Variants of a minibinder against a DUF1413 domain-containing protein

Target, a DUF1413 domain-containing protein: MCKKSYCFLLLKRRACGVAFNLAIGKDFTFNDLNLASNVTCSTDVQQDVGRWFAYFVKNTPSVPFVIIGKNSNGNLVYRKTGPNPMRHKSNWKGGNN

Starting binder: MIELNLTKEQAEELKRKLSRFLVELAIQMVRAPDGEEGERIFRRFNAATELVFIVNAQYFGKDYSEEDLTENEEEAEKIIKELMQ

Every structure and every effect on binding described here was predicted by computer, and none was measured.

1. The L22I variant was predicted to outperform the starting design in binding, and it became the working design. In the binder's first helix, leucine and isoleucine each rested against target F56 and T60, while binder Y64 lost its contact with target Y55. Isoleucine branches closer to the backbone and may have fitted this surface better, but the contacts alone did not explain the gain.

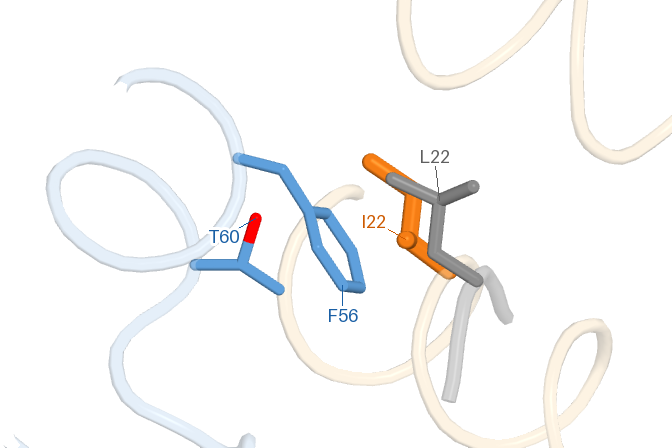
L22I beside target F56 and T60, with the old side chain in gray, the new one in orange and target residues in blue. Here and below, any dashes link polar atoms that lie close in one sampled model; the text follows the consensus of the predictions, so the two can differ.

2. For S19D, the call was that predicted binding went up, and the edit was carried forward. This first-helix serine had touched target T60 and hydrogen-bonded to the backbone and side chain of target S62. Aspartate kept those interactions and also lay against target P61 and S62, suggesting that its carboxylate suited this loop more closely. Elsewhere, binder T70 met target K4.

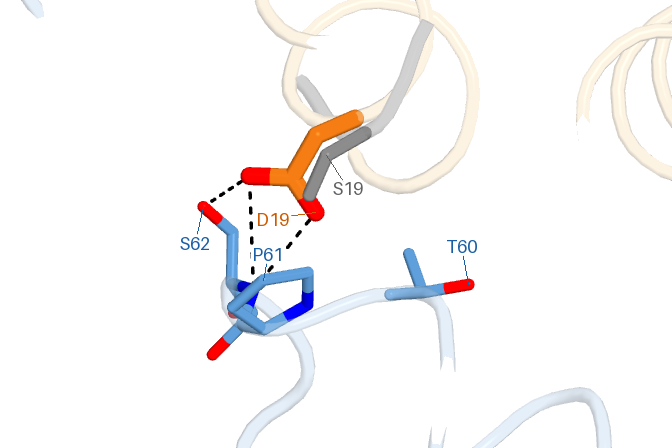
S19D beside target T60, P61 and S62.

3. The I27T variant's affinity was estimated to be close to that of the working design, which stayed as it was. In the first helix, isoleucine's contacts with target F20 and N84 gave way to a hydrogen bond from threonine to the backbone of target P85. Binder D68 also formed a salt bridge with target K4. The polar gains may have roughly offset the lost packing.

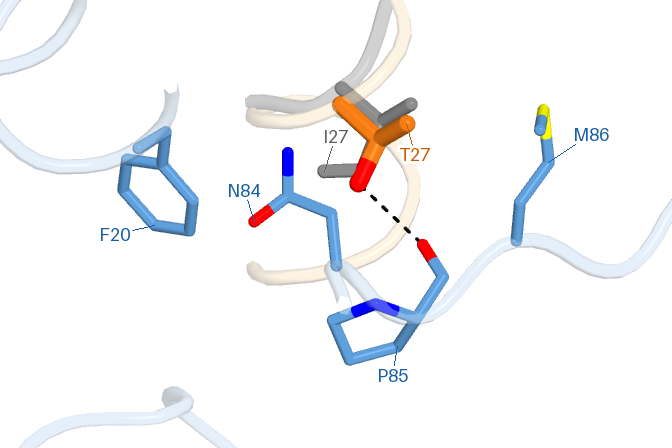
I27T with target F20, N84, P85 and M86.

4. Together, D34L, F42K and N46K were expected to weaken the complex greatly, and they were set aside. Binder loop residue D34 had no lasting partner, but in the second helix F42 had leaned on target L9, K12 and R13, and N46 had hydrogen-bonded to K12. The variant could not be placed reliably on the target. Repulsion between the new lysines and this positively charged patch was a plausible cause, though no edit was tested separately.

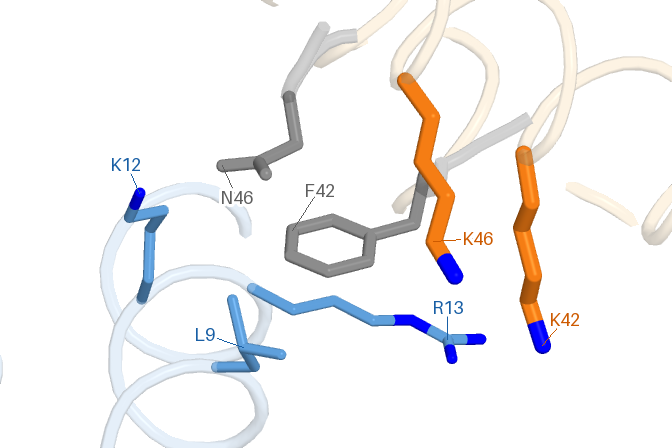
F42K and N46K laid onto the earlier design's pose, near target L9, K12 and R13.

5. R20E left predicted affinity about as it was and was not kept. Neither arginine nor glutamate at this first-helix position engaged the target consistently, which probably explained why the charge could be reversed. Binder I27, M29 and V30 picked up contacts with target P85, C16 and G17, respectively, while binder T70 let go of target K4.

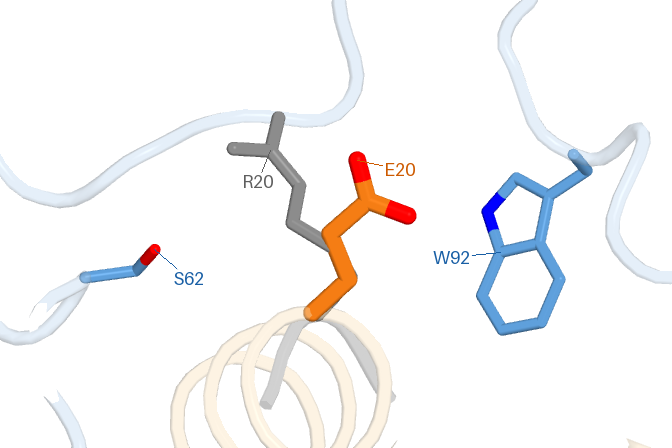
R20E with target S62 and W92.

6. The Q28E variant's modelled binding paralleled that of the working design, so the edit was not adopted. Glutamine in the first helix had rested against target R87, and glutamate turned that contact into a salt bridge. Charge pairs at a protein surface compete with water, which may be why this one brought no clear benefit.

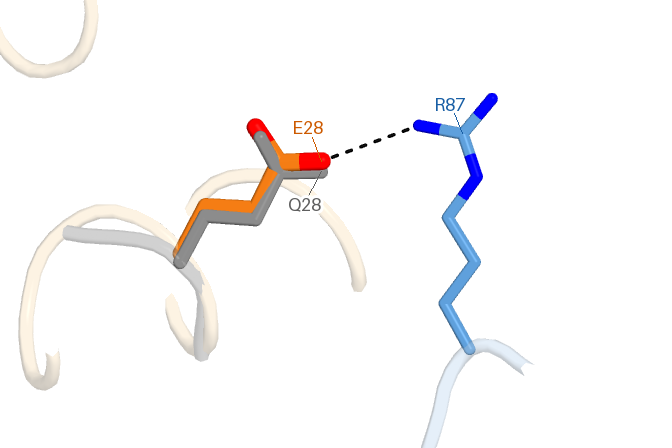
Q28E beside target R87.

7. For D19N, the computed call was that binding fell sharply, and the working design kept D19. Aspartate had nestled against target T60, P61 and S62 and hydrogen-bonded to S62, whereas the asparagine variant had no dependable bound arrangement. The two side chains are nearly the same size, so the loss pointed to charge or hydrogen bonding: asparagine is neutral and replaces an accepting oxygen with a donating group.

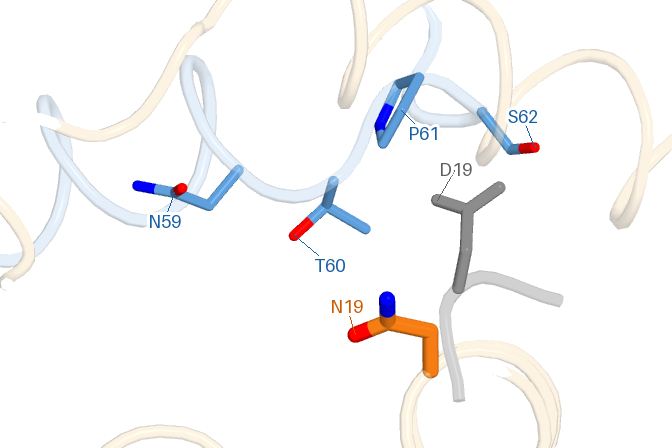
D19N laid onto the earlier design's pose, near target N59, T60, P61 and S62.

8. The V23L variant's affinity was estimated to be lower than that of the working design, and valine stayed. Leucine preserved this first-helix position's contacts with target S62, V63 and P85 and also reached T60. However, binder D19 lost its own contact with T60 and its hydrogen bonds to S62. The larger side chain seemed to crowd out its neighbor one helical turn away.

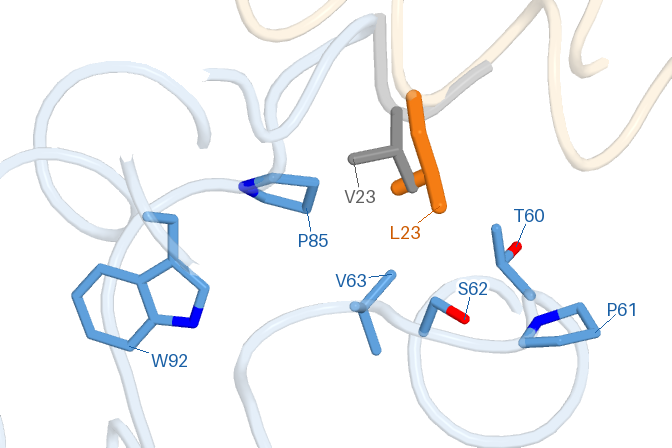
V23L among target T60, S62, V63 and P85.

9. The combination of D19S, R20E and N56L was expected to make the complex much weaker and was dropped. Binder S19 touched only target T60, with no hydrogen bonds to S62, which binder E20 merely grazed. In the second helix, L56 lay against target N59, where asparagine had made a hydrogen bond. Since R20E alone had been neutral, the lost hydrogen bonds were the likelier cause, but their shares could not be separated.

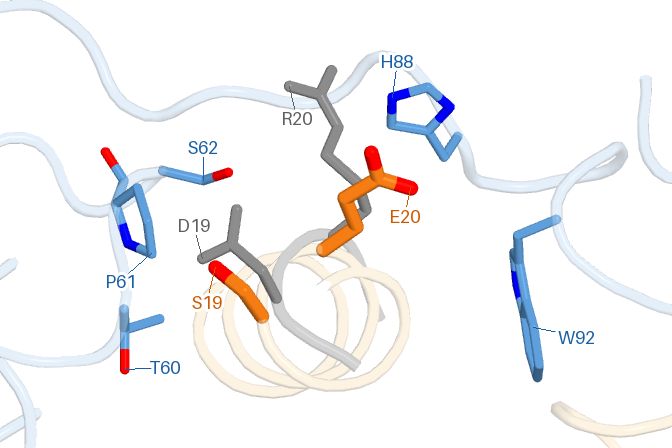
D19S and R20E with target T60, P61, S62, H88 and W92.

10. D19M severely weakened predicted affinity, so D19 remained. No trustworthy placement on the target emerged for this variant. Methionine is long and nonpolar, and it presumably could not replace the short carboxylate's hydrogen bonds to target S62 or its fit against T60 and P61.

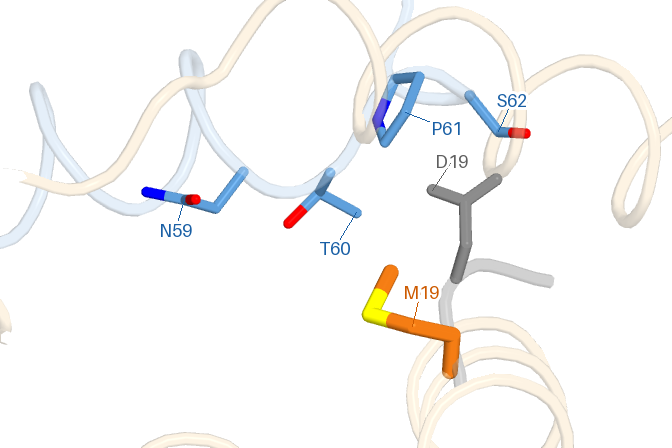
D19M laid onto the earlier design's pose, near target N59, T60, P61 and S62.

11. The S65D variant roughly matched the working design in modelled binding and was not retained. Serine in this binder loop had only brushed target R51, and aspartate found no regular partner, consistent with a position at the fringe of the interface. Binder V30 gained a contact with target G17, while binder T49 and T70 lost theirs with target W52 and K4.

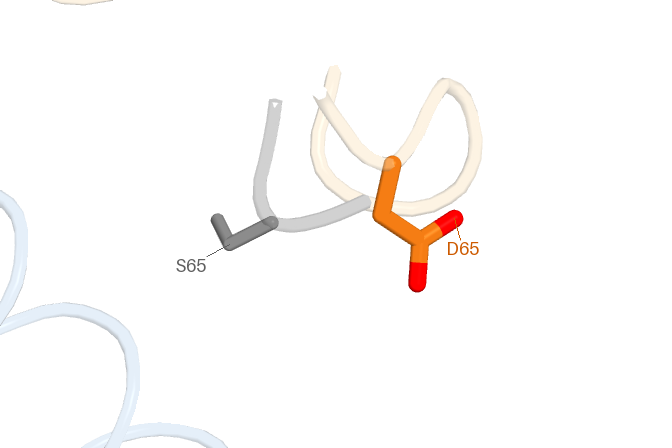
S65D with the old binder laid onto the new pose and no target residue close enough to draw.

12. For E50M, the call was that predicted binding stayed flat, and the working design was unchanged. Neither side chain at this second-helix position held a contact with the target, so methionine probably had no target surface to bury itself against. Elsewhere, binder M29 reached target C16, and binder T70 parted from target K4.

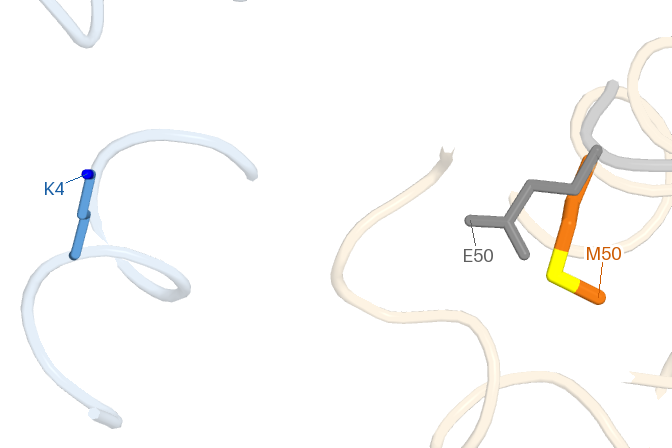
E50M with target K4.

13. With I27T, Q28E and S65K together, affinity was estimated to be higher than that of the working design, and all three edits were carried forward. Binder T27 gave up isoleucine's contact with target F20, kept the one with N84 and hydrogen-bonded to the backbone of P85. Binder E28 only skimmed target R87, K65 lost serine's faint contact with target R51, and V30 met target G17. I27T and Q28E had each been neutral alone, and S65K was not tested singly, so the gain could be credited only to the set.

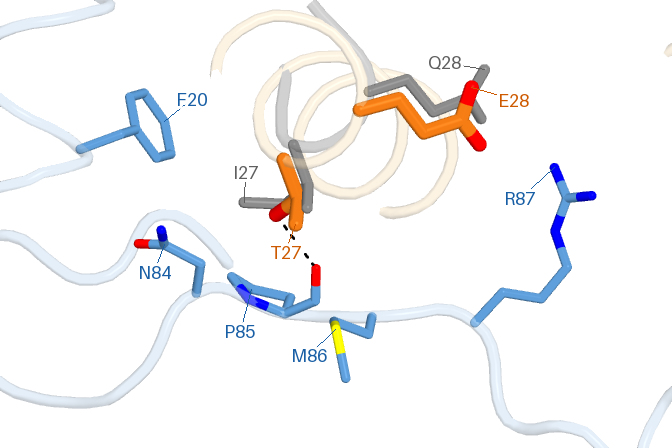
I27T and Q28E with target F20, N84, P85, M86 and R87.

14. D19S, V23A and N46D were together expected to leave the complex about as stable as before, and they were not kept. Binder S19 still hydrogen-bonded to target S62 but packed only against P61, while A23 retained valine's partners. Binder D46 replaced a hydrogen bond to target K12 with a salt bridge, and binder E24 touched target P85. Because serine had earlier ranked below aspartate, the accompanying edits may have compensated for it.

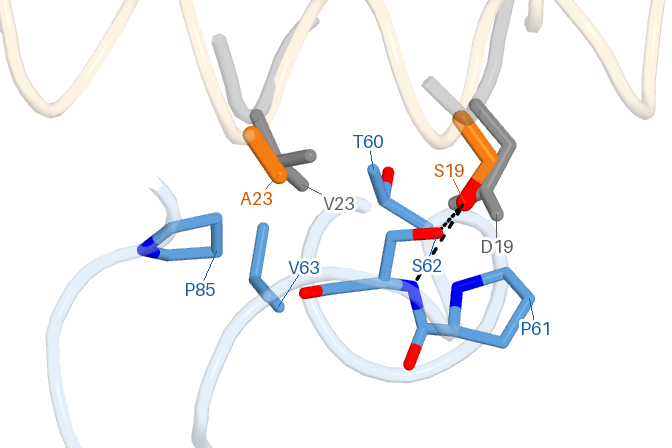
D19S and V23A with target T60, P61, S62, V63 and P85.

15. The F53M variant was predicted to bind better than the working design and took its place. Like phenylalanine, methionine in the second helix lay against target W52 and Y55, and its flexible chain may have adapted better to those aromatic rings. Binder T49 gained a hydrogen bond to target K12, while binder I22 lost touch with target T60.

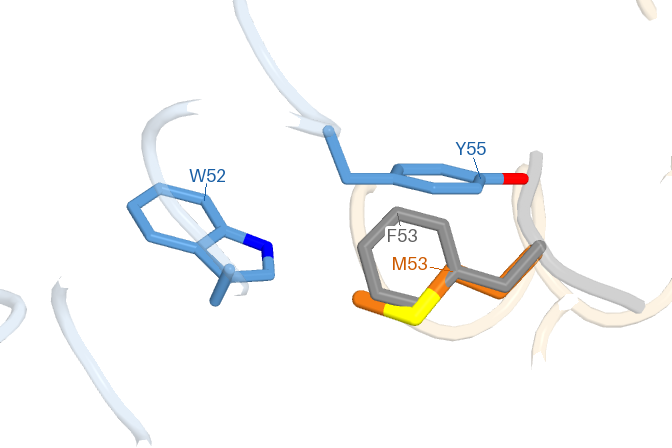
F53M beside target W52 and Y55.

16. D19P lowered computed affinity and was set aside. Proline stayed against target T60 and P61 but lost aspartate's packing and hydrogen bonds with S62, while binder V23 gained a contact with target F20. Proline's lack of a polar side chain was a likely cause, and its ring may also have strained the first helix.

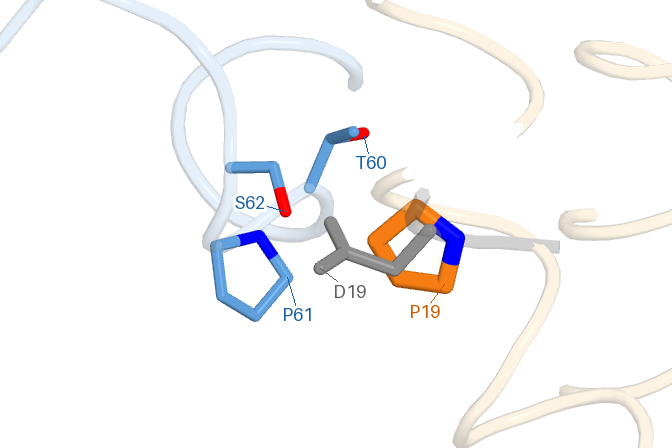
D19P beside target T60, P61 and S62.

The best of the series was design 15, which carried S19D, L22I, I27T, Q28E, F53M and S65K. It ranked far above the starting binder in predicted binding, and its interface was modelled with confidence.

Its sequence: MIELNLTKEQAEELKRKLDRFIVELATEMVRAPDGEEGERIFRRFNAATELVMIVNAQYFGKDYKEEDLTENEEEAEKIIKELMQ

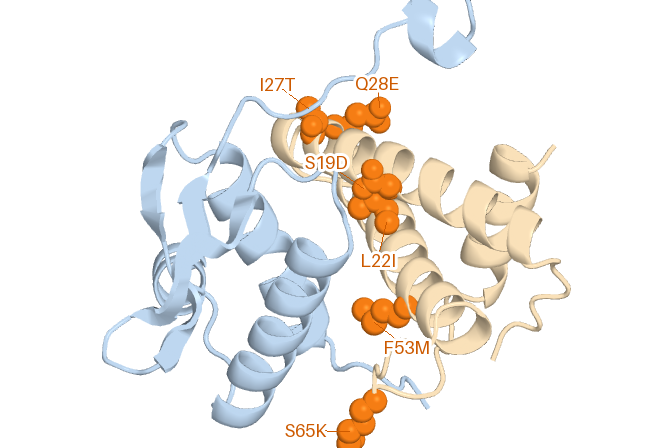
The whole final complex, with the target in pale blue, the binder in pale orange and side chains that differ from the start as orange spheres.

On the binder's first helix, the predictions favored aspartate at position 19, hydrogen-bonded to target S62. Beside it they favored compact nonpolar side chains: isoleucine at 22 against target F56, and valine at 23 against target S62, V63 and P85. Binder A26 and V30 covered target F20. Threonine at 27 and glutamate at 28 supplied polar partners for the target's P85 backbone and R87, although they were favored only in combination with lysine at 65.

On the second helix, the predictions preferred methionine to phenylalanine at 53, against target W52 and Y55. The best design also kept aromatic F42 against target L9, K12 and R13, aromatic F45 against target C16, W52 and F56, and polar N46 and T49 as partners for target K12. Single edits at binder positions 20, 50 and 65, which had little or no target contact, made little difference. The predictions argued against asparagine, methionine or proline at 19, the bulkier leucine at 23, and the set of edits that put lysines opposite target K12 and R13.